Fitting a nanobody to a thioredoxin-like fold protein

A surface that mixes charged side chains, nonpolar patches and exposed backbone poses a chemical problem: a binder has to displace water from it without leaving polar groups stranded. The site considered here, on a thioredoxin-like fold domain-containing protein from Alphaproteobacteria, presented that mixture across a lysine-rich helical stretch and a neighboring strand.

Target sequence: MGNFLKSASLSIILLFSVATSQAAELLMFEHVGCVVCKKFKAEMLPKYLTSKYAKEMPIRSIVAGDDAAYEGITLKSYPFYYSPTFILVEDNKELVRIRGFGGEELFWQQIANIYANHKHKFKS

Starting nanobody sequence: QVQLQESGGGLVQAGGSLRLSCAKSGRTFGRYSTGWFRQAPGKEREFVAAISGDGKLTNYADSVKGRFTILRDKGMNTAYLQMNSLEPEDTAVYYCAAFLGNPRSGSWEVFWGQGTQVTVSS

The two are predicted to dock like this:
């Protein structure tokens, strides 16, 4: 009686289960000493962080050599061939990537396109 | 906890100048960039200027280029916005912001000041 009842109660509690999906992130893969990455952080990052996109696609940096920073994330290919490389990830899977930083106007066009094409997958 | 305090706002005639200050208090574990934003009544907040943590890289909104200059104190605790040739369209509440990178996670946090009113009369 007691053991089965404990199991039944535990089963009810375990209906908390399994968390579902990971929210979207914009991962910025970069090399140490990357000049273009410094330019992005100085010129673009303040505007991105205060934009509507940052709420739904929060950005974070991953520096080459820090493999733990993206452990468990499935990427389509090696992320450090170009620095920076921006990868939109949702549910721990790569959706799309941007190679390099070609300036503010182009970056906004790329971000707006990604948002329009993928926003139905975002969890917020 | 990081706190930002703006000062230097006020009323000025068109063509005049003002210098805004943004003082940061609280401990940080790295360099951070500082920005100025503004919000006019009935409009969305817009970017004005930013300066990198080492003070070497700056960026300006097109509407203020050549008129505004962002500066940073050597101690890295105070940023300034020198505003010259002010126009009535510059009337807004001006906010400073600090952009702090987290060295462990790679994410960023944004901290805002309380704002300072700038009013440019015709």

Every structure and binding outcome here came from computation, not measurement.

In the starting model, the binder's CDR2 lay along the helical stretch, with L57 against target K38 and A42, N59 against target E43, and A50 against target P46. From the binder's framework, F47 met target K47, while F37 and W112 met target T50. In CDR3, F99 and V110 gathered around target L49, G106 lay beside the strand, and W108 reached between helix and strand. This nanobody was the first working design, meaning the best so far, from which each candidate was made and against which it was judged.

When the binder underwent N59K/V110Y, its complex with the target was predicted to form far less readily. Binder N59 had rested on target E43 and hydrogen-bonded to its backbone, while V110 had touched target L49. The candidate could not be placed reliably. A lost hydrogen bond or crowding by tyrosine could have been responsible, but the two were not separated.

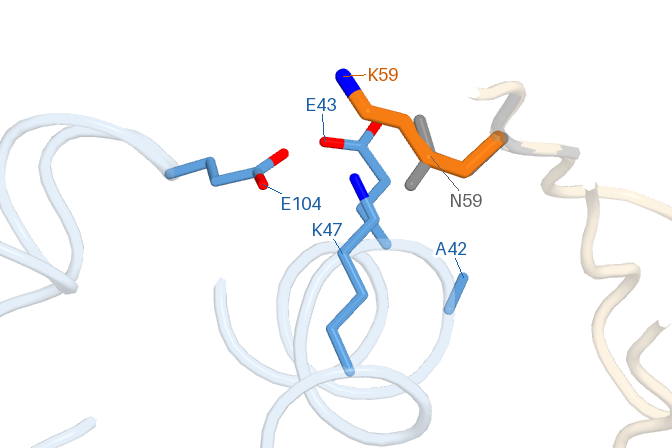
N59K is laid onto the earlier pose near target A42, E43 and K47, with the old side chain gray, the new one orange and target residues blue. These views use one predicted model apiece and draw its polar contacts as dashes; the text follows the consensus of the predictions, so the two can differ.

The G106N/W108S candidate brought a large reduction in predicted affinity. Binder G106 had made a backbone-to-backbone hydrogen bond with target S61, and W108 had nestled among target K41, L45, L49, I59, R60 and S61. No trustworthy pose emerged. Serine probably could not fill the space of the indole ring, although replacing glycine may also have disturbed the loop.

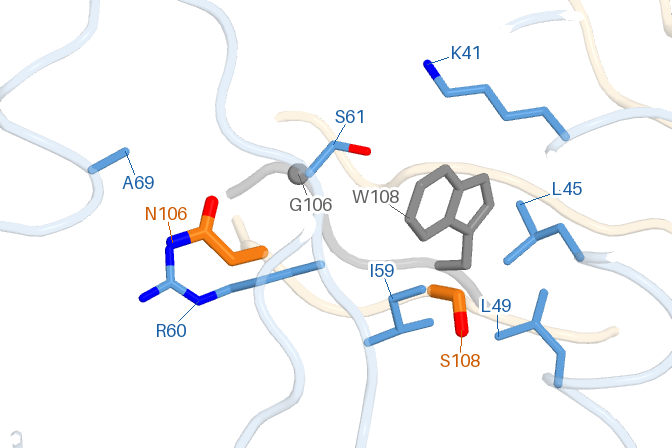
G106N/W108S is overlaid on the earlier pose among target K41, L45, L49, I59, R60 and S61.

The modelled interaction between the target and the L57K candidate suffered badly. Binder L57 had lain against target K38 and A42, and with lysine there the binding geometry became uncertain. The likely reason was that a positive charge had replaced a nonpolar contact right beside the target's own lysines.

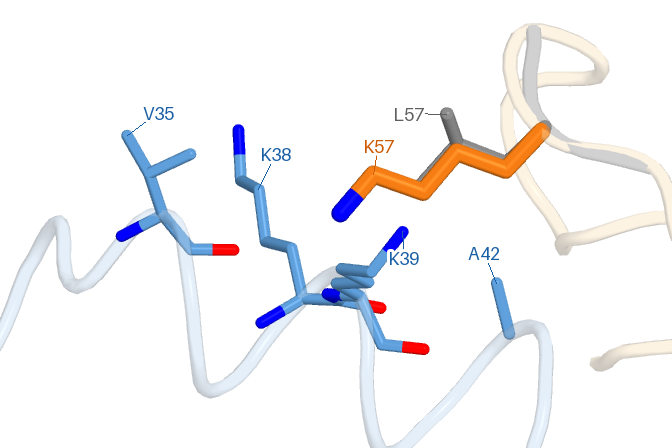
L57K is laid onto the earlier pose beside target V35, K38, K39 and A42.

The takeaway for S105P was that predicted binding deteriorated sharply. Binder S105 had only grazed target R60 and S61, so its contacts hardly explained why the candidate lacked a convincing pose. Proline restricts the backbone and removes its amide hydrogen, which may have distorted CDR3 next to G106.

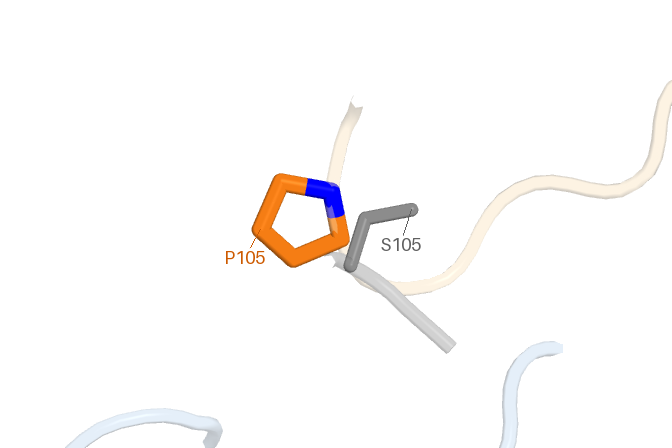
S105P is shown on the earlier pose, with no target residue near enough to draw.

Introducing L57W into the binder lowered its computed affinity. Tryptophan kept leucine's contact with target A42 but leaned on target K39 in place of K38. Nonpolar character alone was apparently insufficient, and the broad ring may have fitted this part of the helix less well than a compact side chain.

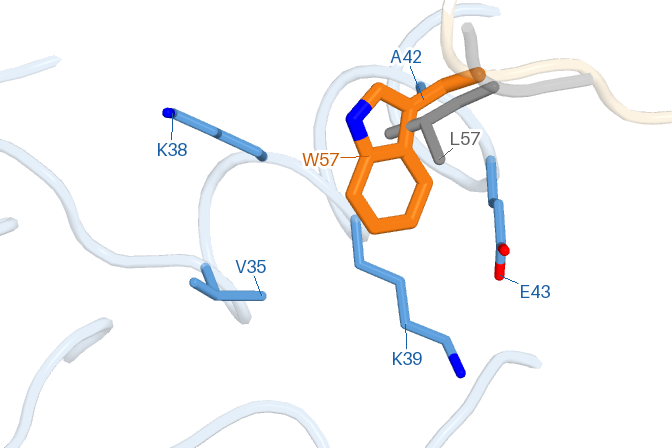
L57W appears beside target K38, K39, A42 and E43.

Carrying G106Q/W108T, the binder was expected to attach far less firmly. Without a dependable pose, neither the backbone bond to target S61 nor the packing around target L45, L49 and I59 could be confirmed. Again a small polar residue had replaced tryptophan, and again the simultaneous loss of glycine left the cause ambiguous.

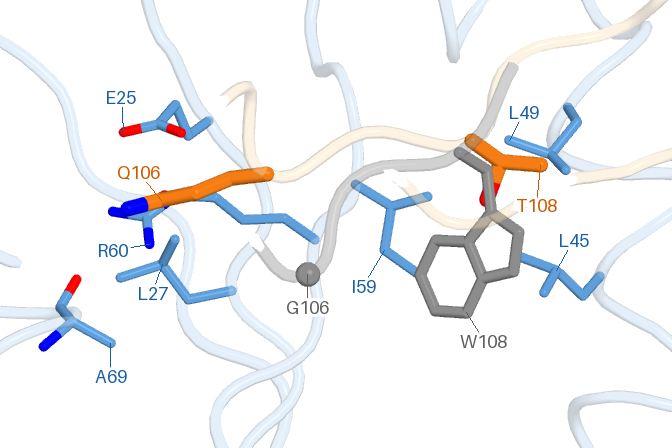
G106Q/W108T is overlaid on the earlier pose near target L45, L49, I59 and R60.

With F99Y/G106T, the complex was predicted to form much less readily. The ring of binder F99 had covered target P46, L49 and T50, and the candidate found no well-defined placement. Tyrosine may have pushed a hydroxyl into that largely nonpolar patch, or branched threonine may have disturbed the backbone pairing with target S61.

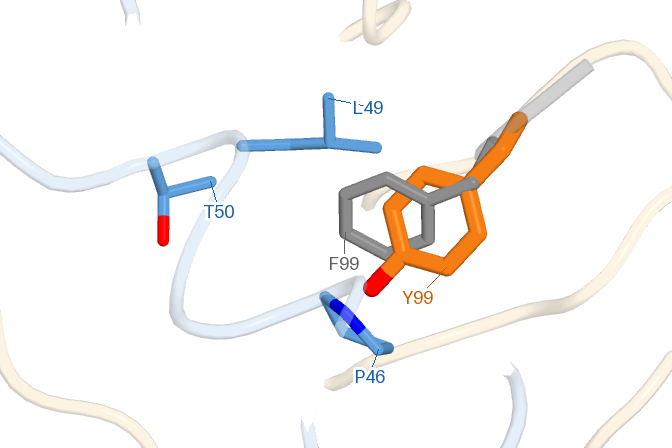
F99Y is laid onto the earlier pose against target P46, L49 and T50.

G101N was an affinity-enhancing replacement in the prediction. Binder G101 had made no consistent contact, and asparagine only brushed target S61, but binder W108 gained a hydrogen bond to that same serine. The benefit may therefore have been indirect, through a better arrangement of CDR3. This candidate became the working design.

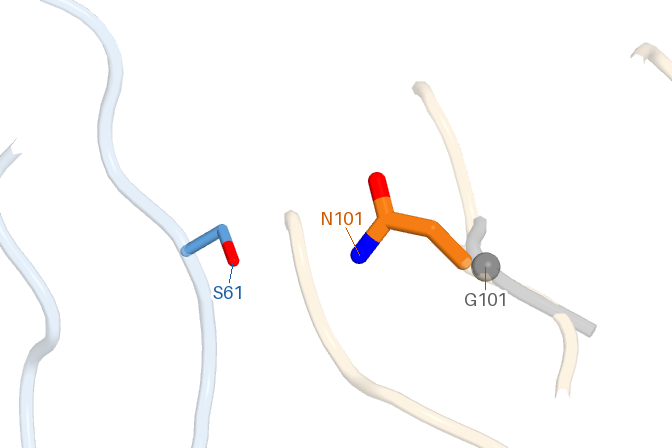
G101N is shown next to target S61.

The predicted interaction suffered with N101I. Isoleucine skimmed target S61 just as asparagine had, so the contacts did not explain the difference. A small polar amide perhaps suited this loop position better than a branched hydrocarbon, and N101 stayed.

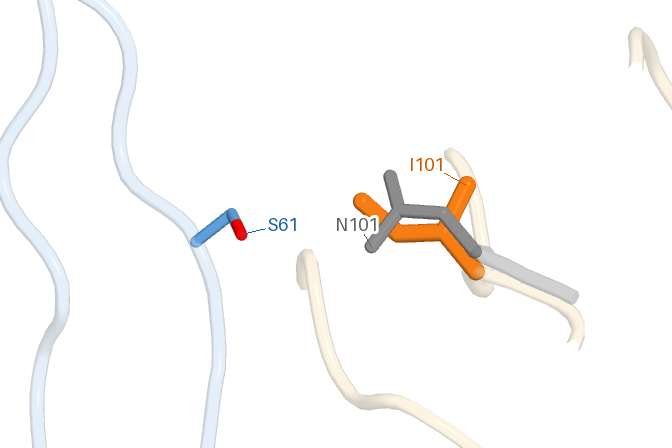
N101I is shown next to target S61.

For D54Y/N59K, the upshot was that modelled binding deteriorated. Binder position 54 had no lasting contact before or after. Binder K59 still lay against target E43 but lacked asparagine's hydrogen bond to its backbone, and a new contact between binder S52 and target A42 did not rescue the candidate. This suggested that an opposite charge was no substitute for the hydrogen bond, though D54Y could have contributed.

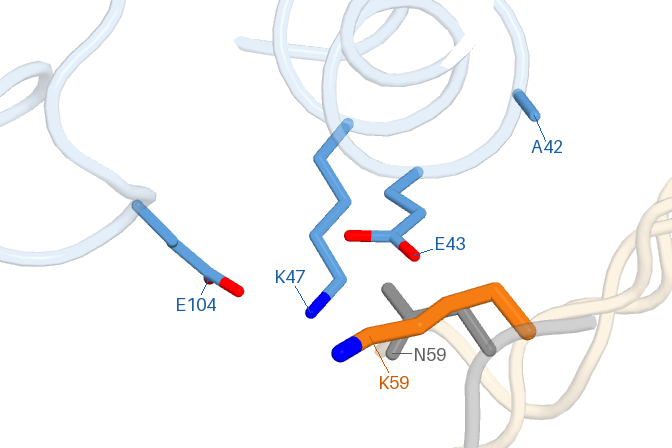
N59K appears with target A42, E43, K47 and E104.

Introducing F99G greatly lowered the binder's predicted affinity. Glycine removed the ring that had covered target P46, L49 and T50, and no reliable complex was obtained. Because this replacement stood alone, it showed that binder F99 mattered, probably by burying that patch and perhaps also by steadying the loop.

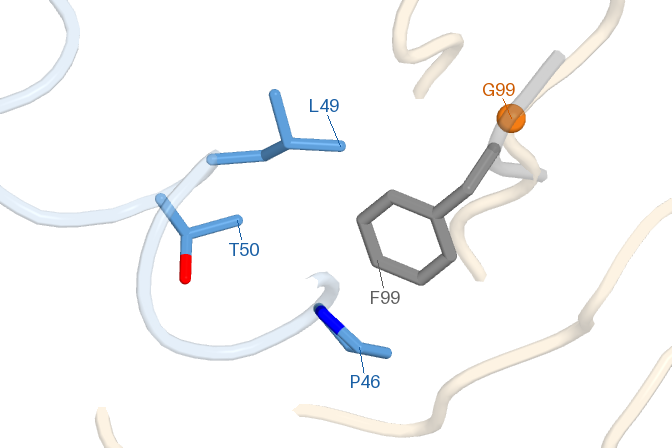
F99G is overlaid on the earlier pose by target P46, L49 and T50.

Carrying F99I/G106T, the binder was expected to hold the target much less firmly. Its placement was too uncertain to show what became of the packing on target P46, L49 and T50 or the bond to target S61. Isoleucine preserved nonpolar character, but G106T had also been present alongside F99Y, so neither candidate established whether binder position 99 required phenylalanine specifically.

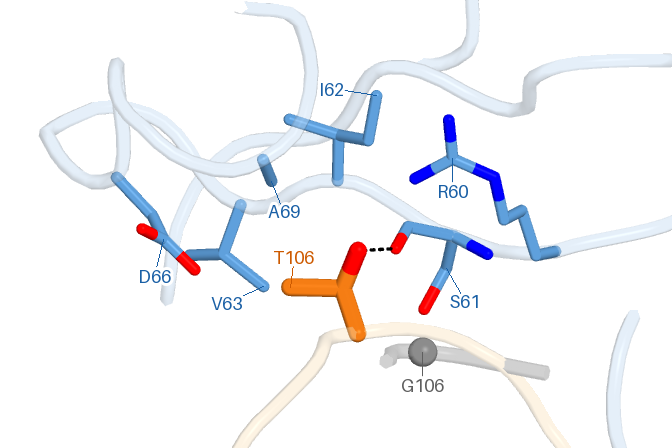
G106T is shown near target R60, S61, I62 and V63.

When the binder underwent N59R/S105R, the computed complex formed far less readily. Binder N59 had bonded to the backbone of target E43, and S105 had sat at the fringe of target R60 and S61. No credible pose remained. Losing the bond, or bringing positive charge near target R60, could each have been costly.

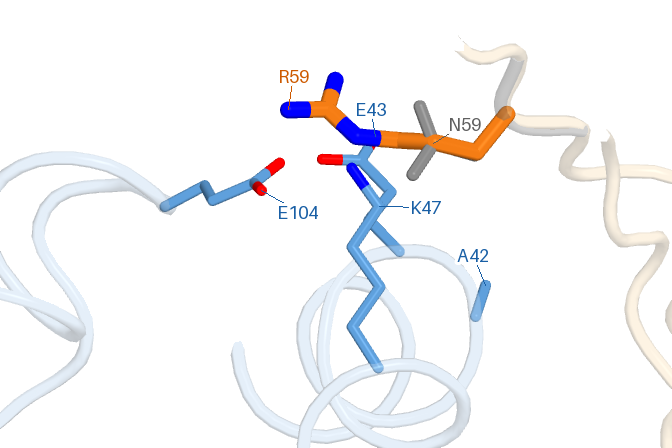
N59R is laid onto the earlier pose near target A42, E43, K47 and E104.

The S33T/S107L pair enhanced predicted affinity. In CDR1, binder S33 had made no regular contact, whereas threonine lightly touched target K41, A42 and P46. Binder S107 had only grazed target I59 and R60, whereas leucine settled against R60, plausibly along the arginine's hydrocarbon stem. Compared with the working design, binder W108 also gained packing on target R60 and a backbone-to-backbone hydrogen bond with target I59, while binder A50 eased away from target P46. Closer pairing with the strand may have explained the gain, though neither replacement was tested alone. Both joined G101N in the working design.

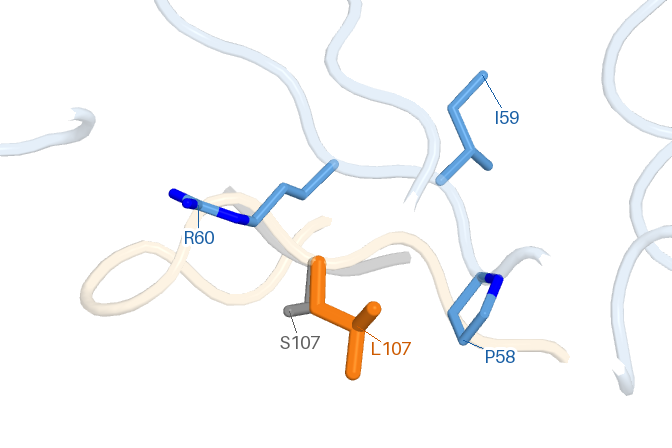
S107L appears beside target P58, I59 and R60.

The modelled interaction between the target and the T33Q/A50I candidate suffered. Both binder positions had made only glancing contacts, and now Q33 hydrogen-bonded to the backbone of target K41 while I50 pressed on target P46. However, binder N59 lost its bond to the backbone of target E43. The larger side chains may have won their local contacts by displacing a more valuable one.

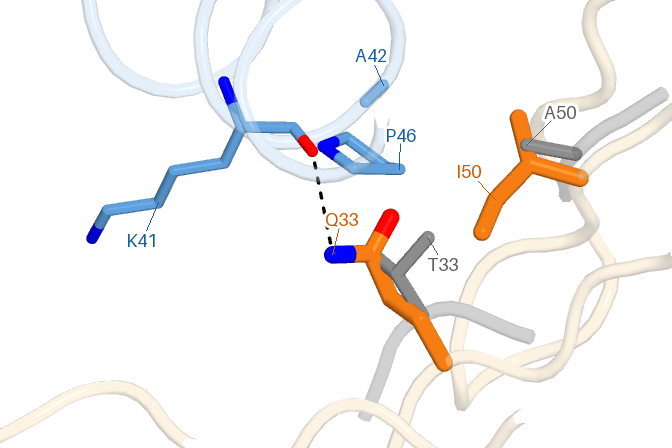
T33Q/A50I is shown against target K41, A42 and P46.

The takeaway for R31E/L57I was that predicted binding improved. In the working design, binder L57 had rested only on target A42, and isoleucine reached target K38 as well. Binder position 31 made no persistent contact with either side chain, although exchanging a positive charge for a negative one could have helped at a distance from the target's lysines. The credit could not be divided, and both replacements were carried forward.

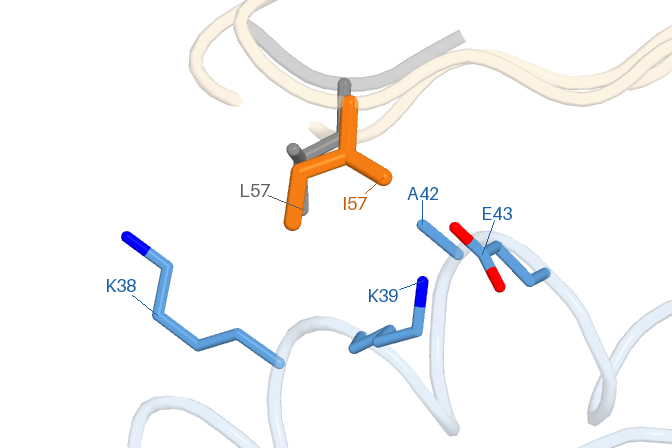
L57I appears beside target K38, K39, A42 and E43.

Introducing S105T kept computed affinity about the same. Threonine, like serine, made only slight contact with target R60. In contrast to proline, another small hydroxyl-bearing residue seemed to be tolerated here, but the replacement was not adopted.

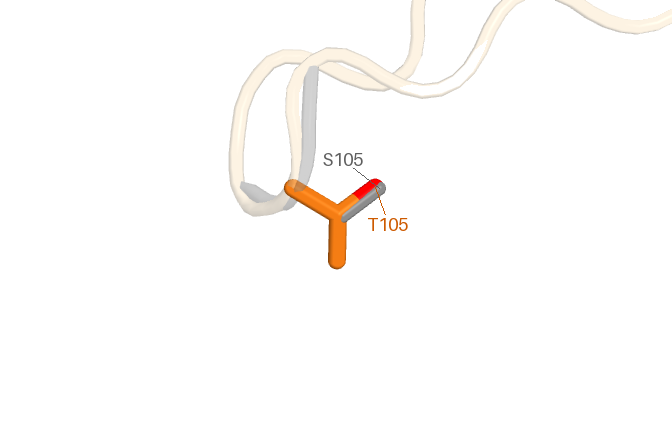
S105T is shown with no target residue close enough to draw.

Carrying T33V/N102D, the binder was expected to attach with about equal firmness. In the working design, binder T33 had by then formed a hydrogen bond to the backbone of target K41, and similarly shaped valine packed against that residue instead. Binder position 102 had no stable contact in either form. Packing may have compensated for the bond, unless N102D masked a loss. The working design was unchanged.

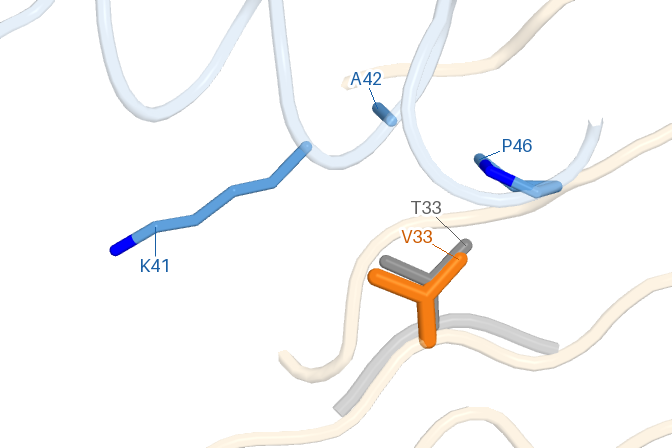
T33V is shown near target K41, A42 and P46.

The best design overall carried R31E/S33T/L57I/G101N/S107L. It was predicted to bind far better than the starting nanobody, and its interface was modelled with confidence.

Final sequence: QVQLQESGGGLVQAGGSLRLSCAKSGRTFGEYTTGWFRQAPGKEREFVAAISGDGKITNYADSVKGRFTILRDKGMNTAYLQMNSLEPEDTAVYYCAAFLNNPRSGLWEVFWGQGTQVTVSS

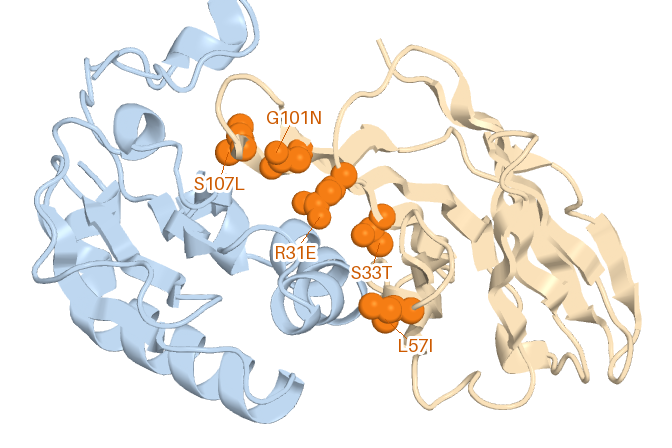
The whole final complex is shown with the target pale blue, the binder pale orange and the side chains that differ from the start as orange spheres.

The predictions favored a binder that combined aromatic packing with hydrogen bonds to the target's backbone. Binder F99 covered target P46, L49 and T50, flanked by framework F37, F47 and W112. Binder W108 bridged helix and strand and bonded to target I59 and S61, with G106 also pairing with target S61, although those two binder positions were never tested singly. Around this core, the favored binder residues were a compact aliphatic at 57, asparagine at 59 for the backbone of target E43, asparagine at 101, and serine or threonine at 105. Paired replacements gave more tentative support to leucine at 107 against target R60, threonine or valine at 33, and glutamate at 31. The predictions disfavored shrinking F99 to glycine, lysine or tryptophan at 57, isoleucine in place of N101, proline at 105, and every combination that replaced G106 or W108 or gave up the hydrogen bond made by N59.